# Substitutions in a nanobody against a Neptunomonas STAS domain protein

The target was a STAS domain-containing protein from Neptunomonas: MSASLQLIDIAEGGQRIFIESDLLFSSVIAVREAAEKAISDAQADCVIDFSRVNQADSSALSFCLCCMRLAKRLNKTLAFECLPADMASISDLVGLDHFSSNQAESGY

The starting nanobody, numbered sequentially along its chain, was: QVQLQESGGGLVQPGGSLRLSCAASGDTFNIALMGWYRQSPGKQRELVATILIGGDTFHVYSVKGRFTISRENAKNAWYLQMNSLKPEDTGVYYCHALLRRFPHSWGQGTQVTVSS

A model of the two together, with the target as the first chain:
């Protein structure tokens, strides 16, 4: 069974990507593959929305870093919204907020 | 809980190389990612590089092409190979481990000094 995502078109060809799966060590690779495909297929910038994620462990941070690297490689802006509380509490430390905004700052 | 111990720092001339090591002990099978950070005098601690348990690596732009993060699973050890060192790389280097359920730990730090 494929990872569960919901894609919602937004302005100017962008997409909001709802993660509808757990983001755990056991599931994160399939979710990453689906999200990376969605980012690649989008015509413009993307937002990944975590509001529908039931459970996340720290592999969710690896998911975000890999998605940001892909988006940067494709010259697309990627933002993350509604991060689960545990994930949000450490995201600044690992540099995720630096790369989760639509900024042309140095970074990864 | 995980304990981390860095080694390999020292004094080196510009253009030189150092290899930092981070040895982990304790609850090491739950480490989700490791990072190297540095703190220059008068500045905040900043990320240098990250390695995921699956092997993917990320390096900040200022060190890309010069530094390489790596790991040796059999020894619960992580490394930062630092080449083409510049005076701006001077600082205390820390390893950091994030565990599966979000606890995290810092090492004690190792001094790297790059001066002519």
């Amino acid at each position: 069974m494929s990872a569960s995502l919901q894609l919602i078109d937004i302005a100017e060809g962008g997409q909001r990507i709802f993660i509808e799966s757990d983001l755990l060590f056991s599931s994160v690779i399939a979710v990453r593959e689906a999200a990376e495909k969605a980012i690649s297929d989008a015509q413009a910038d993307c937002v990944i929305d975590f509001s529908r994620v039931n459970q996340a462990d720290s592999s969710a941070l690896s998911f975000c870093l890999c998605c940001m690297r892909l988006a940067k490689r494709l010259n697309k802006t990627l933002a993350f919204e509604c991060l689960p509380a545990d994930m949000a509490s450490i995201s600044d430390l690992v540099g995720l907020d630096h790369f989760s905004s639509n900024q042309a700052e140095s970074g990864y | 809980q995980v304990q981390l111990q860095e080694s390999g720092g020292g004094l080196v001339q510009p253009g030189g190389s150092l290899r930092l090591s981070c040895a982990a002990s304790g609850d090491t099978f739950n480490i989700a990612l490791m990072g190297w950070y540095r703190q220059s005098p008068g500045k905040q601690r900043e990320l240098v590089a990250t390695i995921l348990i699956g092997g993917d690596t990320f390096h900040v732009y200022s060190v890309k092409g010069r530094f390489t993060i790596s790991r040796e699973n059999a020894k619960n050890a992580w490394y930062l190979q630092m080449n083409s060192l510049k005076p701006e790389d001077t600082g205390v280097y820390y390893c950091h481990a994030l565990l599966r359920r979000f606890p995290h730990s810092w090492g004690q730090g190792t001094q790297v000094t790059v001066s002519s």

Nothing was measured in a laboratory: every structure and every outcome here was a computed prediction.

## Phenylalanine 102 to leucine

The first variant changed phenylalanine 102 to leucine in the binder's CDR3, and predicted affinity fell sharply. The ring had rested against the target's Ala56, Asp57, Ser58, Leu61, Asp86, Met87 and Ile90, bridging separate stretches of its chain. Leucine, though hydrophobic, may have been too small to span them. The variant could not be placed reliably, and the starting design remained the incumbent.

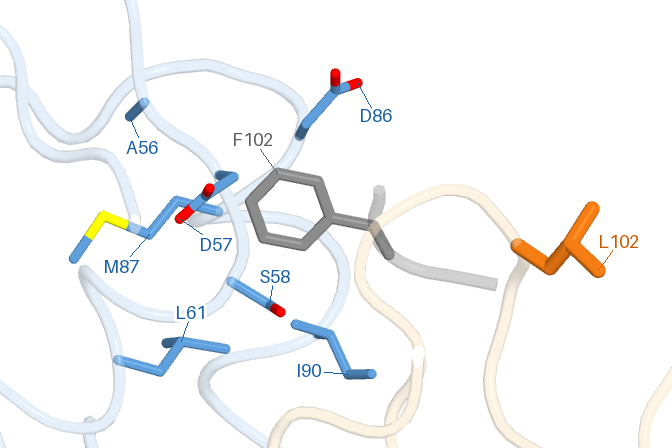
Phenylalanine 102 to leucine is overlaid on the earlier pose, with the old side chain gray, the new one orange and target residues including Leu61, Met87 and Ile90 blue. Dashes in these pictures mark polar contacts in a single prediction; the discussion ignores those that don't recur across predictions.

## Aspartate 56 and phenylalanine 58 to tyrosine

In CDR2, aspartate 56 to tyrosine came with phenylalanine 58 to tyrosine, making binding much less likely by the model. Asp56 had formed salt bridges with the target's Arg32 and Arg69, while Phe58 lay against its Leu65, Cys66, Arg69 and Tyr108. Either the lost charge or the added bulk could have mattered, but no dependable structure emerged to tell them apart.

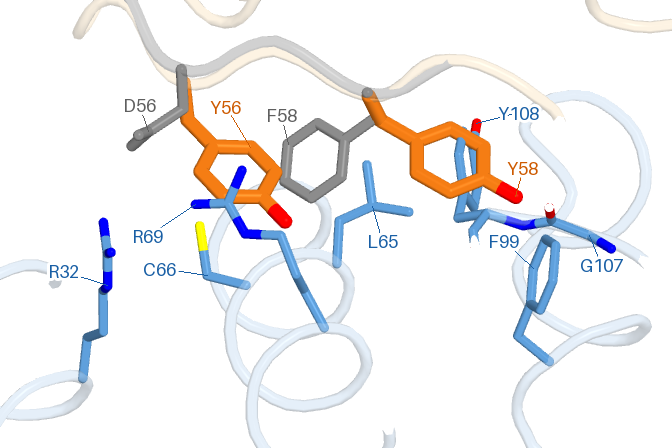
Tyrosines 56 and 58 are overlaid on the earlier pose beside target Arg32, Leu65 and Arg69.

## Leucines 98 and 99 to phenylalanine

Changing both leucine 98 and leucine 99 to phenylalanine in CDR3 was predicted to destabilize the complex severely. Leu98 had touched the target's Ser58 and Ile90, and the backbone of Leu99 had hydrogen-bonded to that serine. Larger rings might have crowded this close approach, although the variant's placement was too uncertain to show it.

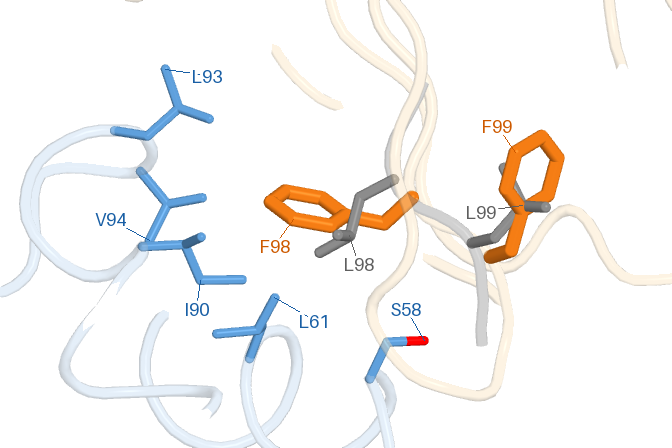
Leucines 98 and 99 to phenylalanine appear with target Ser58, Leu61 and Ile90.

## Phenylalanines 58 and 102 to methionine

With phenylalanine 58 to methionine and phenylalanine 102 to methionine, predicted affinity dropped steeply. These rings had covered separate target patches, around Leu65 and Met87 respectively. Methionine kept the hydrophobic character but replaced flat, rigid surfaces with flexible chains. No convincing complex resulted, and neither substitution could be blamed alone.

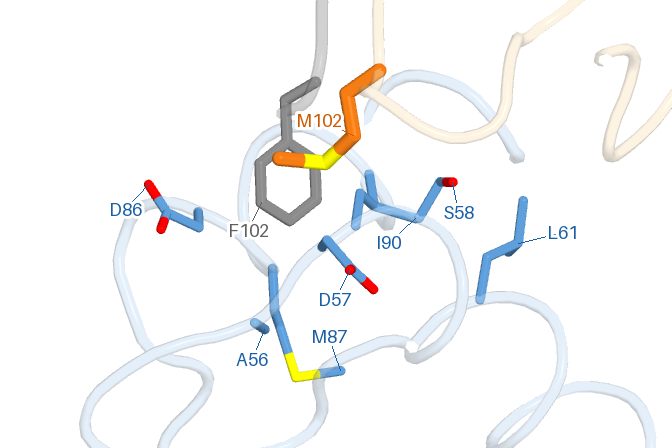
Phenylalanine 102 to methionine is shown among target Leu61, Asp86, Met87 and Ile90.

## Isoleucine 53 to leucine, aspartate 56 to serine

The next variant combined isoleucine 53 to leucine with aspartate 56 to serine in CDR2, and was far less likely to bind, by the model. Ile53 had only grazed the target's Phe25, whereas Asp56 had paired with its Arg32 and Arg69. Losing those salt bridges was a plausible cause, but the paired change and an unresolved binding mode left that unproven.

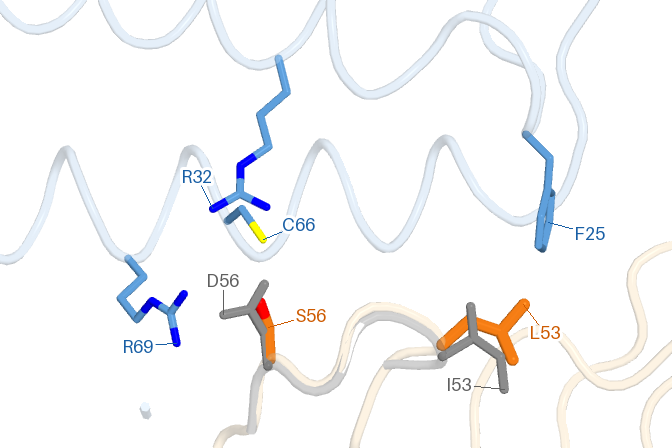
Isoleucine 53 to leucine and aspartate 56 to serine are overlaid on the earlier pose near target Phe25, Arg32 and Arg69.

## Phenylalanine 58 to leucine

Phenylalanine 58 to leucine, alone in CDR2, increased predicted affinity. Leu58 kept contact with the target's Leu65, Arg69 and Tyr108, and exchanged Cys66 for Phe99. Elsewhere, binder Ala32 reached target Ser58, and binder Leu33 reached target Ser62 and Leu65. Binder Leu47 and Leu52 left target Tyr108 and Ser62 respectively, and binder Tyr61 lost its backbone hydrogen bond to target Gly107.

The smaller, branched side chain seemed to let the nanobody settle differently, bringing CDR1 against the target helix. This variant became the incumbent, and Leu58 was carried forward.

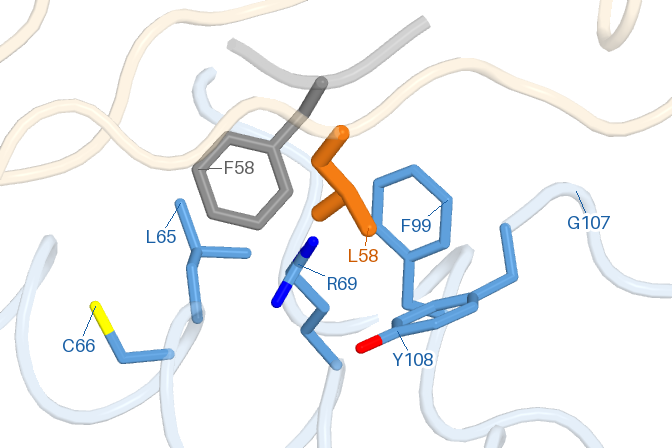
Phenylalanine 58 to leucine is shown with target Leu65, Cys66, Arg69, Phe99 and Tyr108.

## Leucine 33 to tyrosine, leucine 98 to serine

Leucine 33 to tyrosine in CDR1, together with leucine 98 to serine in CDR3, was predicted to destabilize the complex greatly. Leu33 had nestled against the target's Ser62, Leu65 and Val94, and Leu98 against its Ser58. Tyrosine may have overfilled one site, or serine left a gap at the other; the model offered no trustworthy arrangement to inspect.

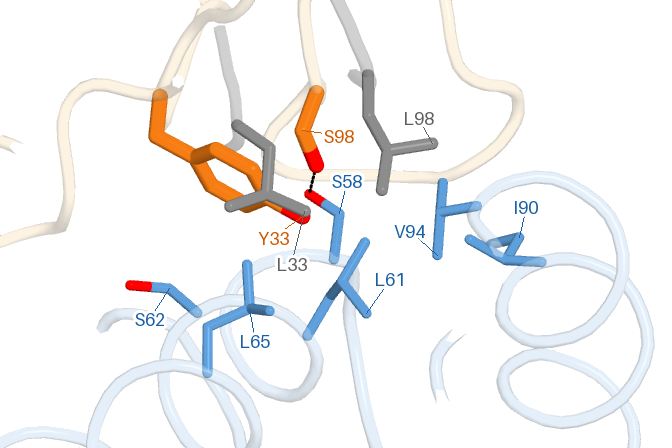
Leucine 33 to tyrosine and leucine 98 to serine appear with target Ser58, Ser62, Leu65 and Val94.

## Leucine 52 to phenylalanine

A single CDR2 substitution, leucine 52 to phenylalanine, caused a large decrease in predicted affinity. In the incumbent, Leu52 lay against the target's Leu65 and Cys66. With the ring there, the nanobody had no well-defined position, suggesting that shape mattered on this helix as well as hydrophobicity.

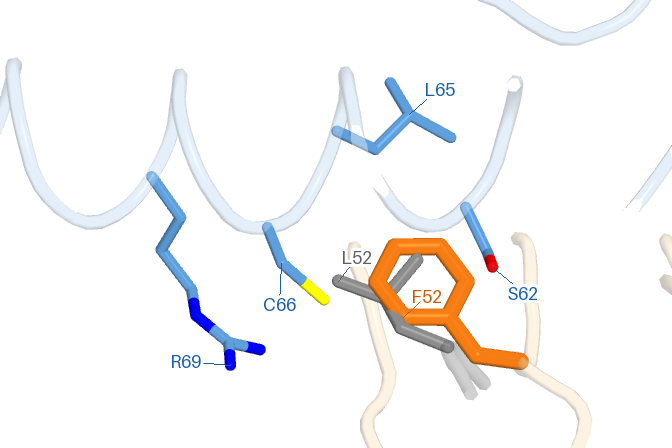
Leucine 52 to phenylalanine is shown beside target Ser62, Leu65, Cys66 and Arg69.

## Leucine 33 to aspartate, isoleucine 53 to leucine

Pairing leucine 33 to aspartate with isoleucine 53 to leucine made binding much less likely, by the model. Ile53 by then touched the target's Val28, Ile29 and Ser62, and its backbone hydrogen-bonded to target Arg32 and Ser62. Leucine's different branching could have disturbed that fit, while Asp33 would have brought a charge toward the target's nonpolar Leu65 and Val94. Without a reliable structure, both explanations remained open.

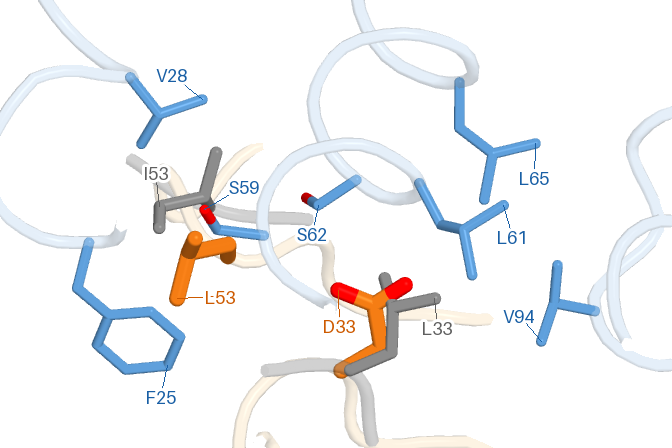
Leucine 33 to aspartate and isoleucine 53 to leucine are overlaid on the earlier pose with target Val28, Ser62, Leu65 and Val94.

## Histidine 104 to arginine

Histidine 104 to arginine, late in CDR3, was predicted to be strongly destabilizing. The histidine ring had leaned on the target's Ile90 and Leu93. A long, positively charged side chain probably suited that hydrophobic surface poorly, though its new contacts could not be established.

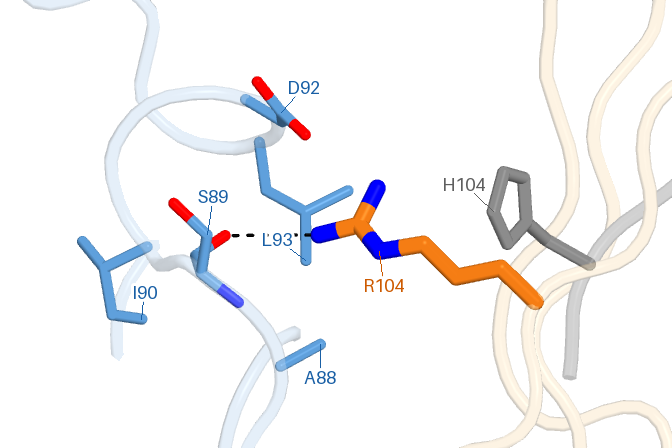
Histidine 104 to arginine appears near target Ile90, Asp92 and Leu93.

## Leucines 58 and 99 to phenylalanine

Returning leucine 58 to phenylalanine while changing leucine 99 to phenylalanine lowered predicted affinity. Binder Phe58 resumed its original contacts, Leu52 regained target Ser62, and Leu33 lost target Ser62, Leu65 and Val94. That supported a link between position 58 and the seating of CDR1.

The binder's new Phe99 kept the backbone hydrogen bond to target Ser58. This variant differed only at position 98 from the one with phenylalanines at 98 and 99, so that much larger loss pointed to Phe98. The incumbent stayed.

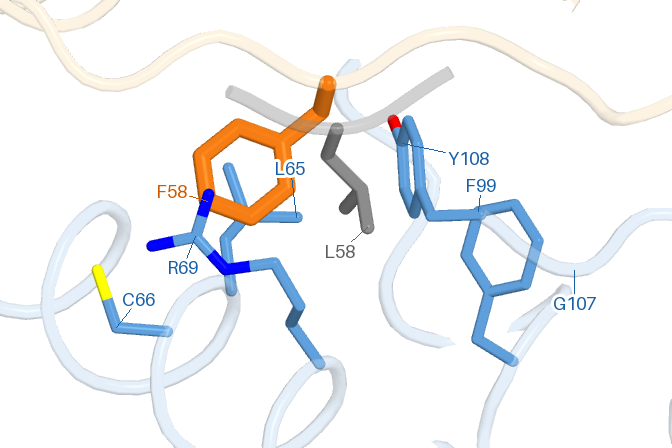
Leucine 58 to phenylalanine is shown with target Leu65, Cys66, Arg69 and Tyr108.

## Isoleucine 53 to aspartate, phenylalanine 102 to valine

When isoleucine 53 to aspartate accompanied phenylalanine 102 to valine, predicted affinity plunged. Aspartate would have put a charge beside the target's Val28 and Ile29, and valine lacked the ring's reach toward its Leu61 and Met87. Either might have explained why the model found no settled complex.

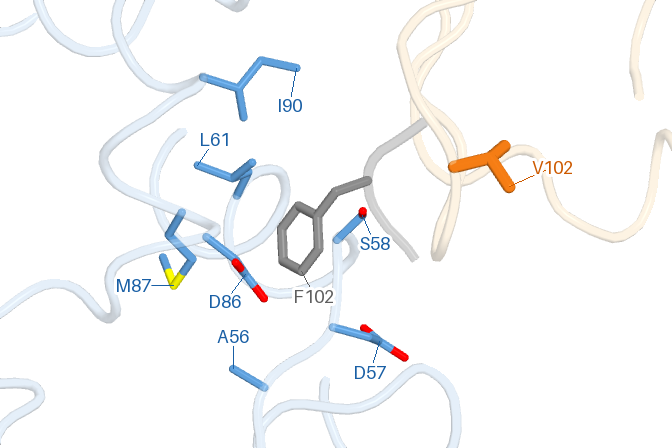
Phenylalanine 102 to valine is overlaid on the earlier pose among target Asp57, Leu61 and Met87.

## Phenylalanine 102 to asparagine

Phenylalanine 102 to asparagine left the nanobody far less likely to bind, by the model. The incumbent's ring had met target Asp57, Ser58, Leu61, Asp86 and Met87. A small polar amide presumably could not replace that broad surface, and the binding geometry became uncertain, as it had with leucine.

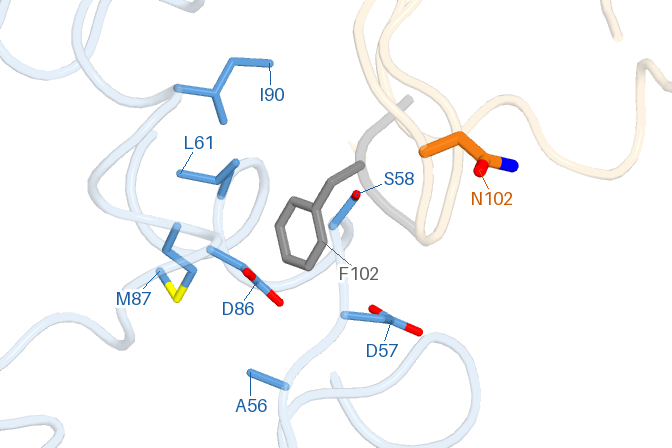
Phenylalanine 102 to asparagine is overlaid on the earlier pose with target Ser58, Leu61, Asp86 and Met87.

## Phenylalanine 29 to tyrosine, arginine 101 to histidine

Phenylalanine 29 to tyrosine in CDR1 and arginine 101 to histidine in CDR3 were together predicted to stabilize the complex. Both sat at the fringe of the interface. Tyr29 brushed the target's Phe25, as its predecessor had, and His101 kept a faint contact with target Ser58 while adding one with Asp57. These light contacts did not explain the gain, and neither substitution could take sole credit. Both were carried forward in the new incumbent.

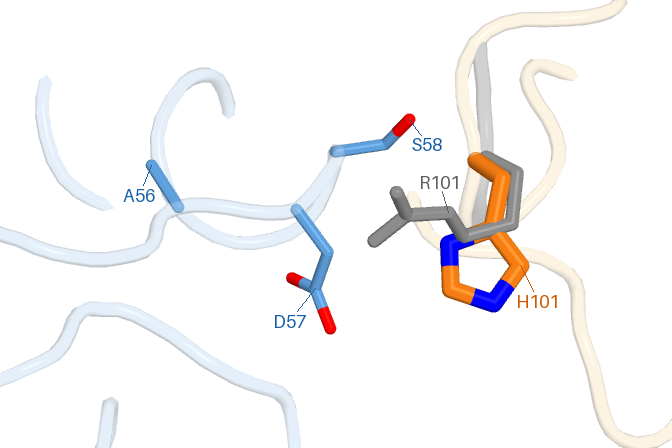
Arginine 101 to histidine appears beside target Ala56, Asp57 and Ser58.

## Isoleucine 53 to glutamine, arginine 100 to asparagine

Isoleucine 53 to glutamine with arginine 100 to asparagine greatly decreased predicted affinity. Gln53 still met the target's Ser59 and Ser62, but lost Val28, Ile29 and the backbone hydrogen bond to Arg32. In CDR3, Arg100 had lain against target Phe25, formed a salt bridge with Asp57 and hydrogen-bonded through its backbone to Ser58. Asn100 merely skimmed that serine. A new backbone hydrogen bond from binder His101 to target Ser58 apparently could not offset the combined losses.

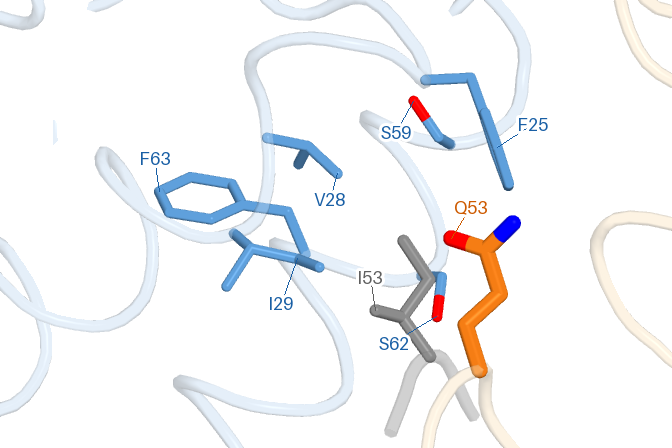
Isoleucine 53 to glutamine is shown with target Val28, Ile29, Ser59 and Ser62.

## Leucine 33 to proline, phenylalanine 102 to tyrosine

Leucine 33 to proline plus phenylalanine 102 to tyrosine was predicted to destabilize the complex heavily. Proline could have distorted CDR1 where Leu33 met the target's Leu65 and Val94. Tyrosine retained the ring at 102, but its hydroxyl may have been hard to accommodate near target Leu61 and Met87. The effects were not separated, and the variant had no credible placement.

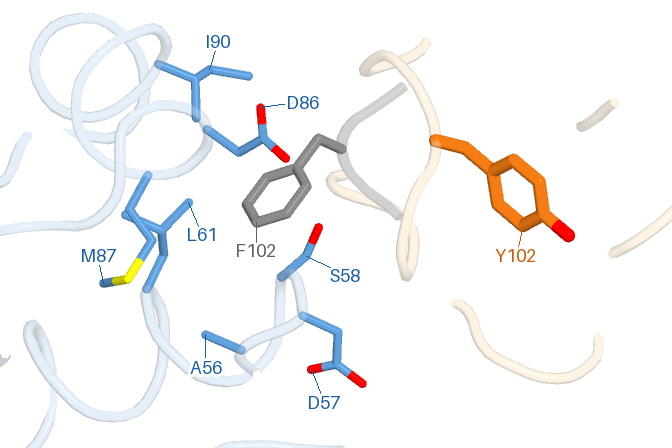
Phenylalanine 102 to tyrosine is overlaid on the earlier pose among target Leu61, Asp86 and Met87.

## Asparagine 30 to serine, leucine 52 to phenylalanine

A variant combining asparagine 30 to serine with leucine 52 to phenylalanine was much less likely to bind, by the model. Position 30 in CDR1 only grazed target Phe25, before and after. Phe52 kept the target's Leu65 and Cys66 and added Ser62, but binder Leu33 lost target Leu65 and Val94, and binder Ile53 lost target Ile29. The ring may have gained contact at its neighbors' expense, consistent with its poor showing alone. The incumbent was retained.

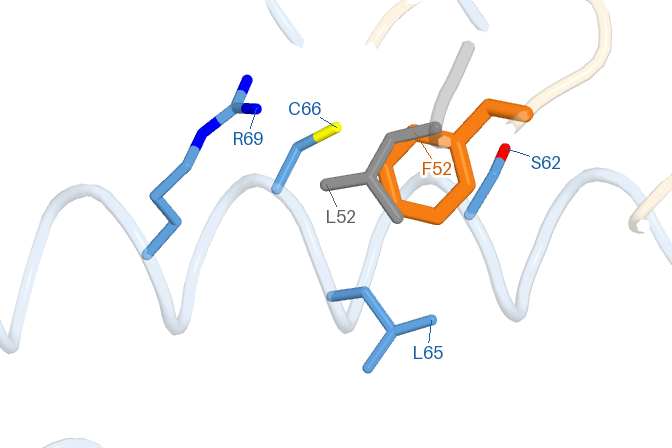
Leucine 52 to phenylalanine appears with target Ser62, Leu65, Cys66 and Arg69.

## The resulting design and what the predictions favored

The best design carried phenylalanine 29 to tyrosine, phenylalanine 58 to leucine and arginine 101 to histidine. By the model, it was far more likely to bind than the starting nanobody, although confidence in its interface was only moderate.

Its sequence was: QVQLQESGGGLVQPGGSLRLSCAASGDTYNIALMGWYRQSPGKQRELVATILIGGDTLHVYSVKGRFTISRENAKNAWYLQMNSLKPEDTGVYYCHALLRHFPHSWGQGTQVTVSS

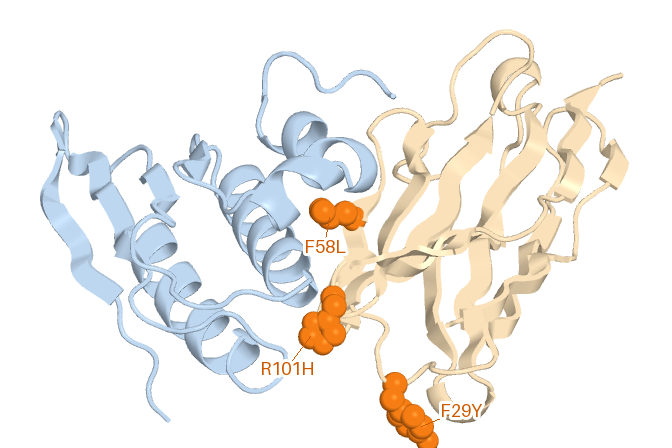
The whole final complex is shown with the target pale blue, the binder pale orange and the side chains that differ from the start as orange spheres.

The predictions favored branched aliphatic side chains along the target helix bearing Ser62 and Leu65: leucines at binder positions 33, 52 and 58, with Ile53 reaching toward target Val28 and Ile29. In CDR3, they favored phenylalanine at 102 against target Leu61 and Met87, leucine at 98, and histidine at 104 against target Ile90 and Leu93. Framework Tyr37 and Trp106 also met target Leu93, but were never varied.

Around these contacts, the favored designs kept complementary charges, with binder Asp56 facing target Arg32 and Arg69, and binder Arg100 facing target Asp57. They also kept CDR3 backbone hydrogen bonds to target Ser58. The evidence for positions 33, 53, 56 and 100 was less direct, since they changed only in pairs, as did the peripheral 29 and 101.

The predictions argued most clearly against phenylalanine at 52, 58 or 98, a smaller residue at 102, and arginine at 104. More tentatively, they disfavored removing the salt bridges or putting polar groups at 33 and 53. Overall, they favored hydrophobic side chains sized to let neighboring loops reach the target together.